Side-chain swaps in a nanobody modelled against a Bacillaceae pullulanase

The target was a Bacillaceae pullulanase, possibly a single domain of it: MNIIEATIEKLDDPFGILTGDRYEIFLMLDVDQDDDLFSENGMMLKLIVVVEQSNYKIAQYDFIEKSTEKIVDFALDEEEKEPVLSYCKKLIAVEESEKSEMN

The starting nanobody, numbered sequentially along its chain, was: QVQLQESGGGLVQPGGSLRLSCAASGFILNFYYMSWVRQAPGEGREWVSGITILGGLKDYADSVKGRFTIARDNVKNTLYLLMDSLKSDDTAVYYCAKKTFVIENDGIKRRISWGQGTQVTVSS

Here is the predicted structure of the unmutated complex.
């Protein structure tokens, strides 16, 4: 499972109810044909990541076939969660840098 | 191959209306932050409007609020900009833009893909 592209959006809390910051992240995956996760329709991983006082966790995730937009019933192994979360931490840091503008 | 193809520009009188289209291919438009950016002659690029992933929020530059509407058609994989009450100040080339993040070597890098643009001219 290899991540080739990502999108990120910080979720607003207009009612002030939630603790910590929340990010919706989509990871576009390149999956080997031999892998059970492989789909000719393409695969992505949708995540909600919560950041509270520098503590990061995956609050929820879904595997989604890209061209159909259907959720598929797969799970991250415990060994997969840590690298995924590490990537999400880096992605959040880049988004929060706020140095890039539309050009 | 990611492609963005703008259309719908033209010559219009002040107070007129236009609908710009951006046909997307090579990706599912709904899964990306998409925006319209314009460039007047001799000026830099100006962000006009954006729509967030899965259509959550729409936002507009102050100069176009109340006059322009960004919209997305997921069946046609097409982004729109509906422009009403056009002014001479709106004269520009309008571009559709896709924002994403990619892994290159040891870092994550922001990448913006652009279309070729469509000319809008507001003249009396």
């Amino acid at each position: 499972m290899n991540i080739i592209e990502a999108t990120i959006e910080k979720l607003d809390d207009p009612f002030g109810i939630l603790t910590g910051d929340r990010y919706e992240i989509f990871l576009m995956l390149d999956v080997d044909q031999d892998d059970d996760l492989f789909s000719e329709n393409g695969m992505m991983l949708k995540l909600i990541v919560v950041v509270e006082q520098s503590n990061y966790k995956i609050a929820q995730y879904d595997f989604i076939e890209k061209s159909t937009e259907k959720i598929v019933d797969f799970a991250l192994d415990e060994e997969e969660k840590e690298p995924v979360l590490s990537y999400c931490k880096k992605l959040i840091a880049v988004e929060e840098s706020e140095k890039s503008e539309m050009n | 191959q990611v492609q963005l193809q703008e259309s719908g520009g033209g010559l219009v009188q002040p107070g007129g209306s236009l609908r710009l289209s951006c046909a997307a291919s090579g990706f599912i438009l709904n899964f990306y932050y998409m925006s319209w950016v314009r460039q007047a002659p001799g000026e830099g690029r100006e962000w006009v409007s954006g729509i967030t992933i899965l259509g959550g929020l729409k936002d507009y530059a102050d100069s176009v609020k109340g006059r322009f509407t960004i919209a997305r058609d997921n069946v046609k994989n097409t982004l729109y900009l509906l422009m009403d009450s056009l002014k001479s100040d709106d004269t520009a080339v309008y571009y559709c833009a896709k924002k994403t993040f990619v892994i290159e070597n040891d870092g994550i890098k922001r990448r913006i893909s652009w279309g070729q643009g469509t000319q809008v001219t507001v003249s009396s």

All structures and effects on binding described here were predicted by computation, and none was measured.

1. Y33F removed the hydroxyl from Tyr33, a CDR1 residue with no stable hold on the target. The swap was predicted to be tolerated, and the starting design remained the current lead. Phe33 lay against target Thr7, Ile8 and Glu9, but these contacts brought no evident advantage.

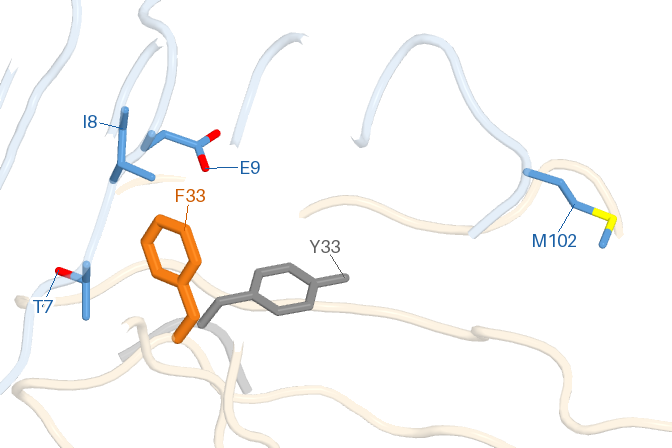
Y33F beside target Thr7, Ile8, Glu9 and Met102, with the old side chain gray, the new one orange and target residues blue. These views use one predicted model apiece and draw its polar contacts as dashes; only those that persist from model to model count as bonds in the text.

2. T52V altered CDR2, where Thr52 rested on target Glu9. The variant ranked level with the current lead and was not kept. Valine, similar in shape, made the same contact, suggesting that the threonine hydroxyl contributed little in this setting.

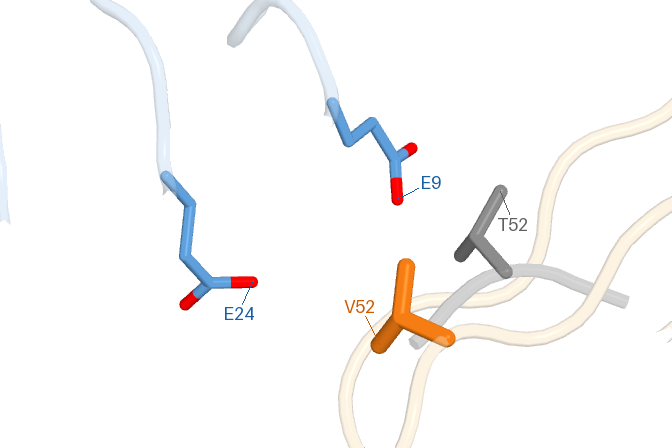
T52V with target Glu9 and Glu24.

3. I108D placed an acid in CDR3, where Ile108 lay against the target's helical residues Tyr87, Lys90 and Leu91. It was predicted to impair binding. No reliable arrangement of the complex emerged, probably because a short, charged side chain suits this largely nonpolar surface poorly.

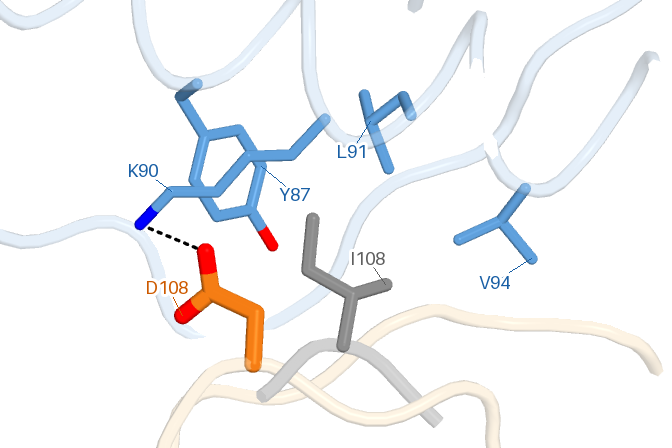
I108D with target Tyr87, Lys90, Leu91 and Val94.

4. Y32D replaced a CDR1 tyrosine that hydrogen-bonded to target Glu5 and packed against both it and Met28. The variant ranked lower, and its position on the target was uncertain. Aspartate presumably sacrificed the ring's packing while bringing like charge near Glu5.

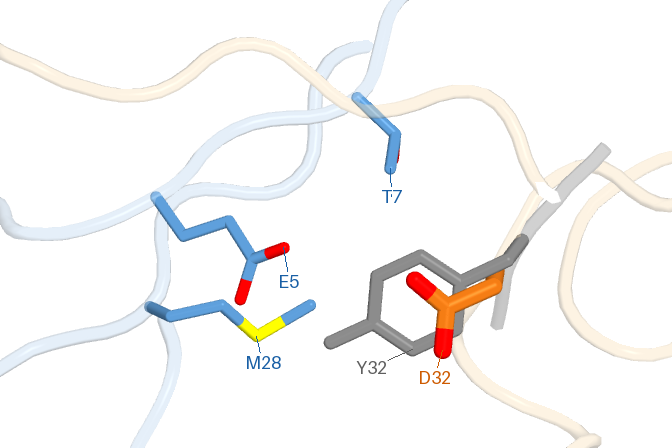
Y32D with target Glu5, Thr7 and Met28.

5. N30H+F31K+I53H changed CDR1 and CDR2 together. Asn30 had grazed target Glu69, Phe31 had contacted target Met44 and Glu69, and Ile53 had met target Thr7 and Phe26. By the model, this variant was less likely to bind. It could not be placed with confidence; lost hydrophobic packing is plausible, but no single swap could be blamed.

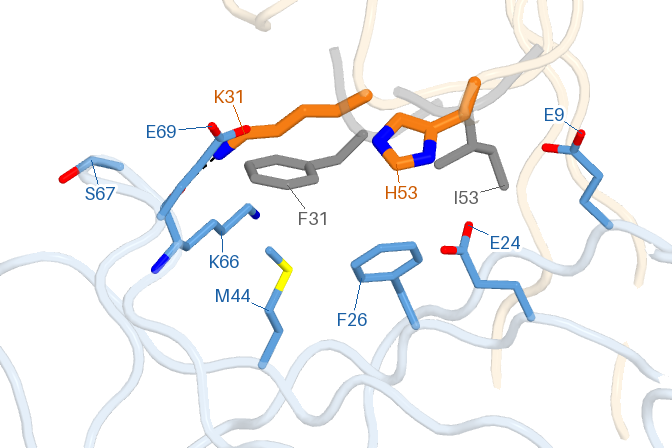
F31K+I53H with target Glu9, Glu24, Phe26, Met44 and Glu69.

6. I28Q+I103F replaced Ile28 in CDR1, which lacked a consistent partner, and Ile103 in CDR3, which touched target Ile3 and Tyr87. The ranking hardly moved, and the current lead stood. Gln28 stayed unengaged, while Phe103 additionally reached target Glu5, Ala6 and Leu91, so wider contact did not itself raise the rank.

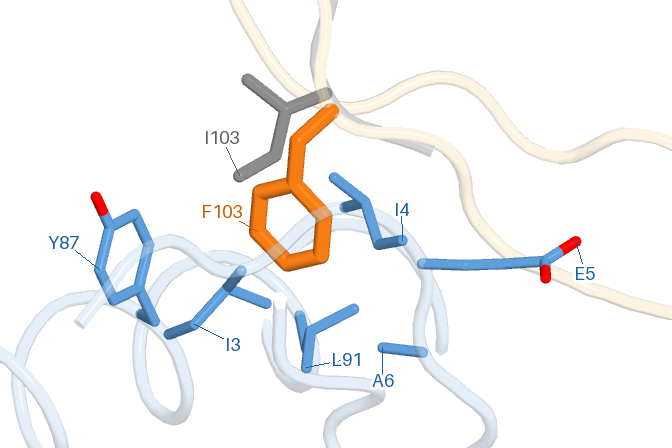
I103F with target Ile3, Glu5, Ala6, Tyr87 and Leu91.

7. T52Y+T100R+I108Q altered Thr52, beside target Glu9, and Ile108, on the target helix. It also replaced CDR3 Thr100, which hydrogen-bonded to target Glu5 and the Ala6 backbone. The combination was predicted to be severely damaging and gave no dependable complex. Crowding by larger side chains or lost nonpolar contact could have contributed.

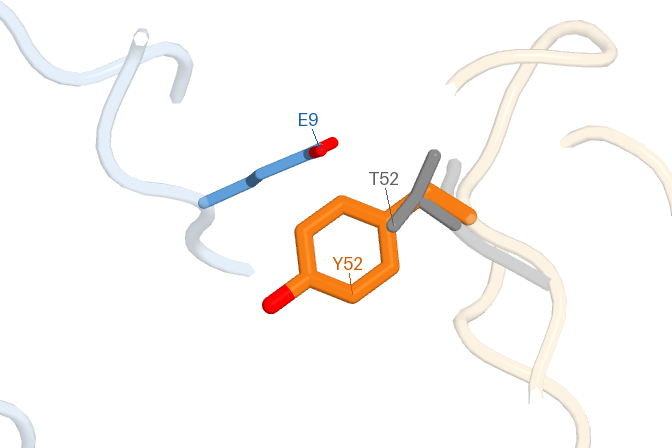
T52Y near target Glu9, with the variant superimposed on the earlier design's pose.

8. L54R introduced a positive charge in CDR2, where Leu54 leaned on target Phe26. It was predicted to improve binding, and the variant became the current lead. Arg54 retained that contact and formed a salt bridge with target Glu24. Arginine offers both an aliphatic stem and a charged tip, which apparently outweighed repulsion from nearby target Lys46.

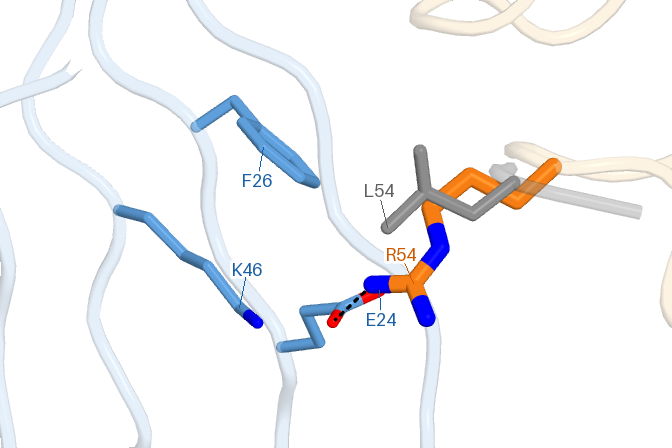
L54R with target Glu24, Phe26 and Lys46.

9. I28S+F101I replaced Ile28, now against target Lys66 and Ser67, and CDR3 Phe101, which paired backbones with target Ala6 and sat against Ile8, Leu91 and Val94. The variant ranked lower. Ser28 only brushed target Glu69, while Ile101 kept the backbone bond but packed against Leu91 alone. Binder Lys99, Thr100 and Ile108 also lost links to target Glu95, Ala6 and Tyr87, respectively. Removing the ring may have loosened CDR3, although that swap was not isolated.

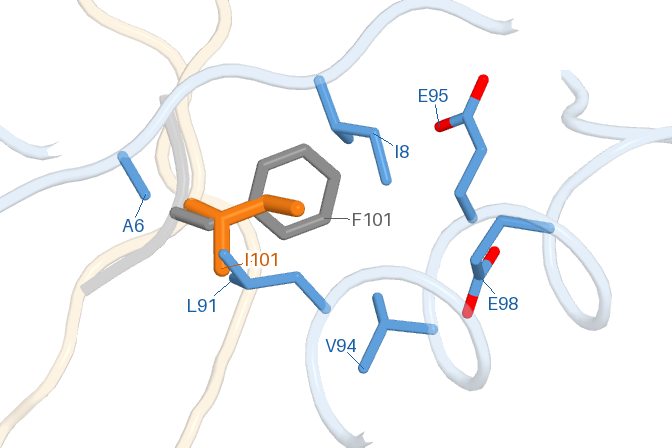
F101I with target Ala6, Ile8, Leu91, Val94 and Glu95.

10. I28N+I53H+I108A exchanged the isoleucines facing, respectively, target Lys66 and Ser67; Thr7, Ile8 and Phe26; and Tyr87, Lys90 and Leu91. Binding was predicted to be impaired. Asn28 hydrogen-bonded to target Glu69 and His53 to target Glu9 and Glu24, while binder Lys99 and Asp106 gained polar links. However, Ala108 reached only target Lys90, and Arg54 left target Phe26. The polar gains seemingly failed to repay the lost packing.

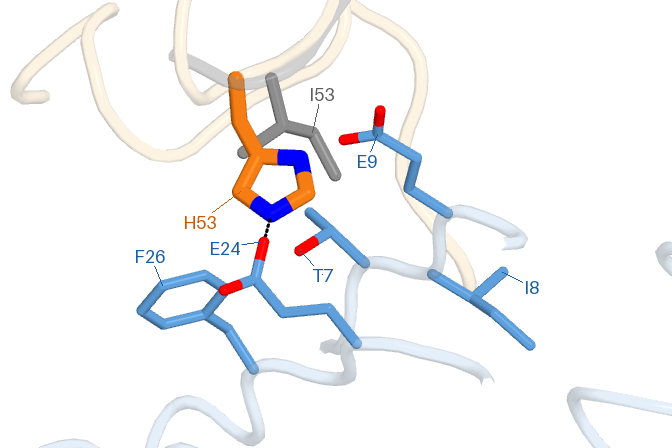
I53H with target Thr7, Ile8, Glu9, Glu24 and Phe26.

11. R110P removed a CDR3 arginine that formed a salt bridge with target Glu98. The swap was predicted to be tolerated but was not adopted. Pro110 rested against Glu98, and binder Lys99 took up the salt bridge, which may have offset the loss.

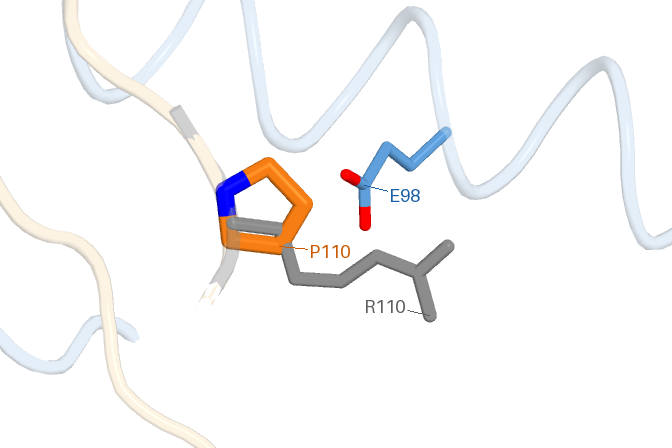
R110P beside target Glu98.

12. Y32E substituted glutamate for the tyrosine that hydrogen-bonded to target Glu5 and also contacted Thr7 and Met28. The model judged this variant far less likely to bind and found no convincing placement. As with aspartate, lost aromatic packing and repulsion from Glu5 were the likely causes.

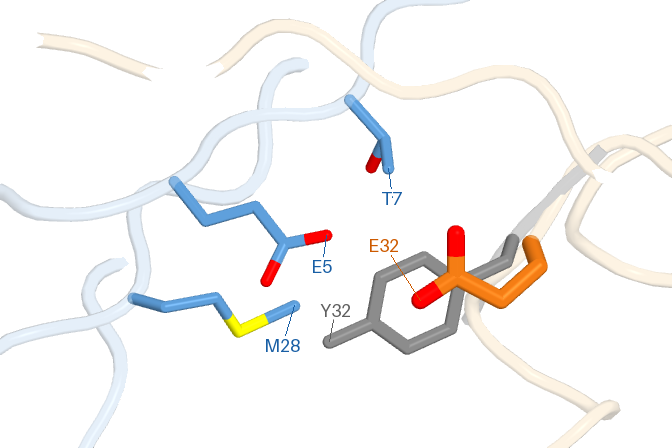
Y32E with target Glu5, Thr7 and Met28.

13. I28A+F101Y shortened Ile28, next to target Lys66 and Ser67, and added a hydroxyl to the ring lying against target Ile8, Leu91 and Val94. The variant ranked about the same and was set aside. Ala28 made no lasting contact, whereas Tyr101 preserved the packing and backbone bond and hydrogen-bonded to target Glu95. Taken with variant 9, this suggested that an aromatic residue at 101 mattered more than the contacts of Ile28.

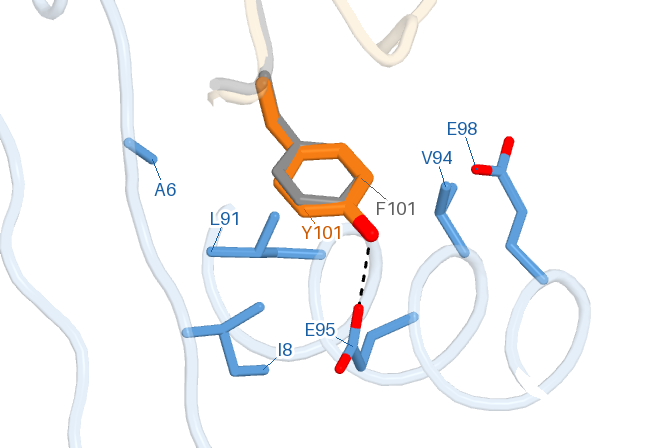
F101Y with target Ala6, Ile8, Leu91, Val94 and Glu95.

14. L57K+T100G replaced CDR2 Leu57, which had no regular partner, and Thr100, with its hydrogen bonds to target Glu5 and Ala6. The variant ranked far higher and became the current lead. Lys57 only skimmed target Asp12, Gly100 scarcely met Glu5 and Ala6, and binder Lys99 gained a salt bridge with target Glu98. These contacts did not explain so large a gain. Glycine may have let CDR3 settle, or lysine may have complemented the acidic target.

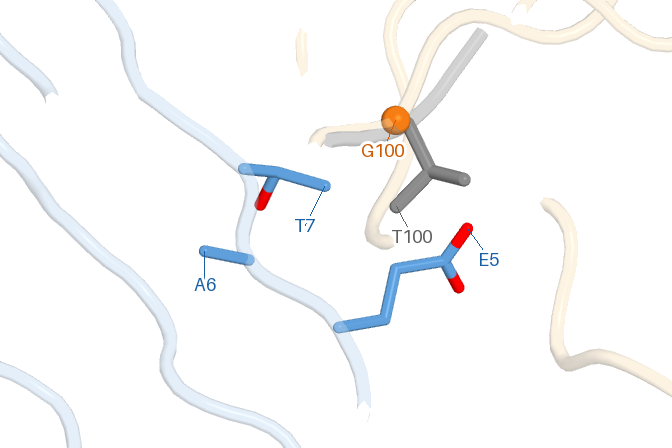
T100G with target Glu5, Ala6 and Thr7.

15. G100R put a long side chain where glycine had made only glancing contact with target Glu5 and Ala6. The swap was predicted to be damaging. Arg100 nevertheless lay against Glu5 and formed a salt bridge with it, suggesting that small size or backbone freedom mattered more here than charge pairing.

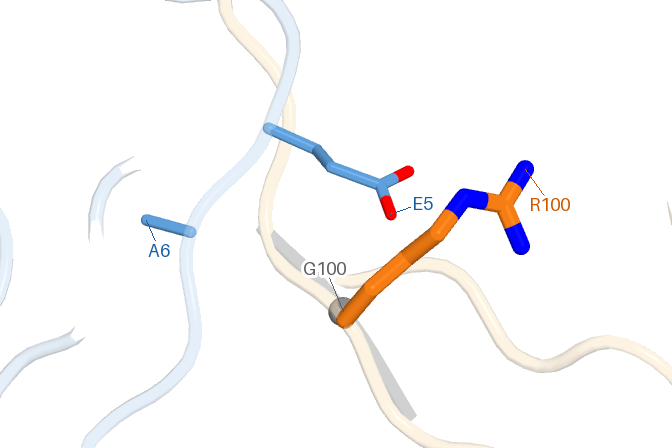
G100R with target Glu5 and Ala6.

16. I103E introduced an acid where Ile103 touched target Tyr87. It was predicted to be advantageous and was carried forward. Glu103 still met Tyr87 and added a salt bridge with target Lys90, the probable source of the gain. Unlike the acids tried at position 32, this one faced a complementary charge.

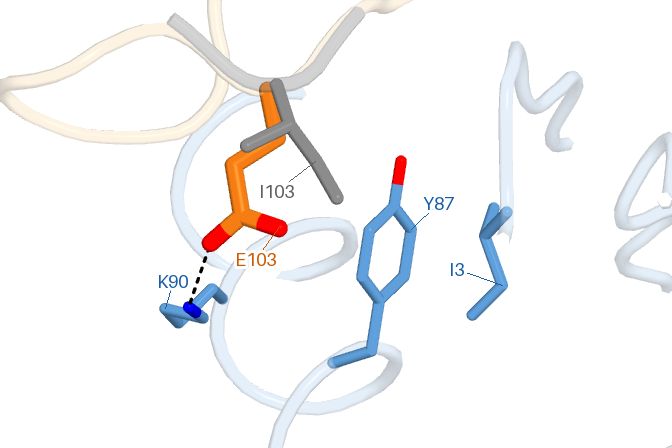
I103E with target Ile3, Tyr87 and Lys90.

17. I53G+G55R+R110P changed Ile53, which lay on target Thr7, Ile8 and Phe26; Gly55, which had no persistent contact; and Arg110, which now just grazed target Val94. The variant ranked higher and became the current lead. Gly53 hardly reached target Glu9, Arg55 formed a salt bridge with target Glu24, and Pro110 rested on target Glu98. Binder Thr52 and the backbones of Arg54 and Arg55 hydrogen-bonded to Glu9. Arg54 traded its Glu24 salt bridge for packing and escaped target Lys46, while binder Lys99 lost its bridge to target Glu95. Glycine may have allowed CDR2 to rearrange around the acids, although the swaps' contributions were not separated.

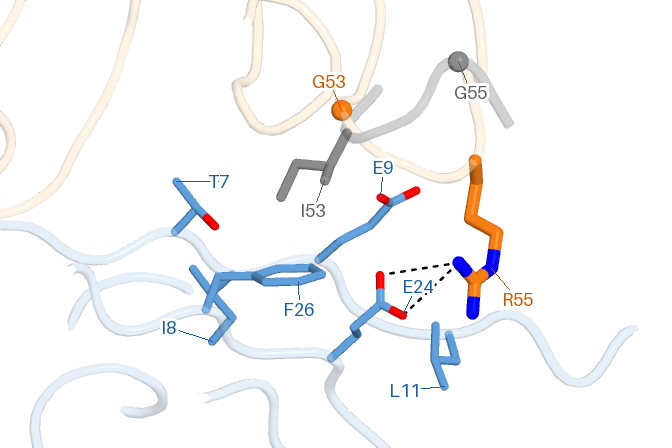
I53G+G55R with target Thr7, Ile8, Glu9, Leu11, Glu24 and Phe26.

The best design, L54R+L57K+T100G+I103E+I53G+G55R+R110P, ranked far above the start and had a confidently predicted interface: QVQLQESGGGLVQPGGSLRLSCAASGFILNFYYMSWVRQAPGEGREWVSGITGRRGKKDYADSVKGRFTIARDNVKNTLYLLMDSLKSDDTAVYYCAKKGFVEENDGIKPRISWGQGTQVTVSS

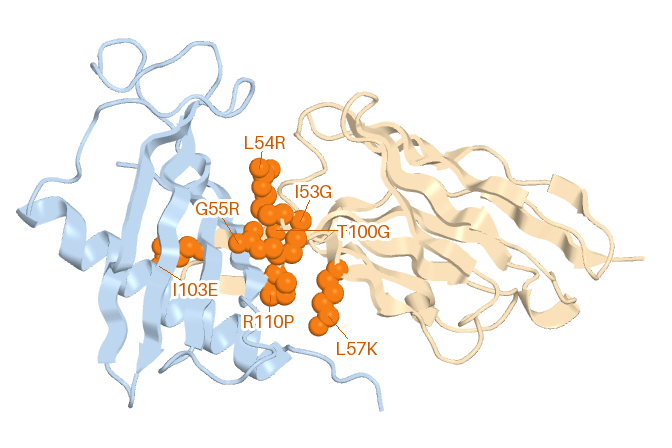
The whole final complex, with the target pale blue, the binder pale orange and side chains differing from the start as orange spheres.

The predictions favored a binder with nonpolar anchors surrounded by complementary charges. Aromatic Phe31 and Tyr32 covered the target strands around Met28. Position 101 paired backbones with target Ala6 and suited phenylalanine or tyrosine, while hydrophobic Ile108 lay along the target helix. Binder Arg54, Arg55 and Lys57 paired with target Glu69, Glu24 and Asp12, respectively, and binder Lys98 and Arg111 with target Glu5. An acid was favored at 103, opposite target Lys90. Glycine was favored at 100 and 53, although each arrived with other swaps. The predictions argued against acids at 32 or 108, arginine at 100 and, on evidence from combined swaps, smaller side chains at 101 or 108.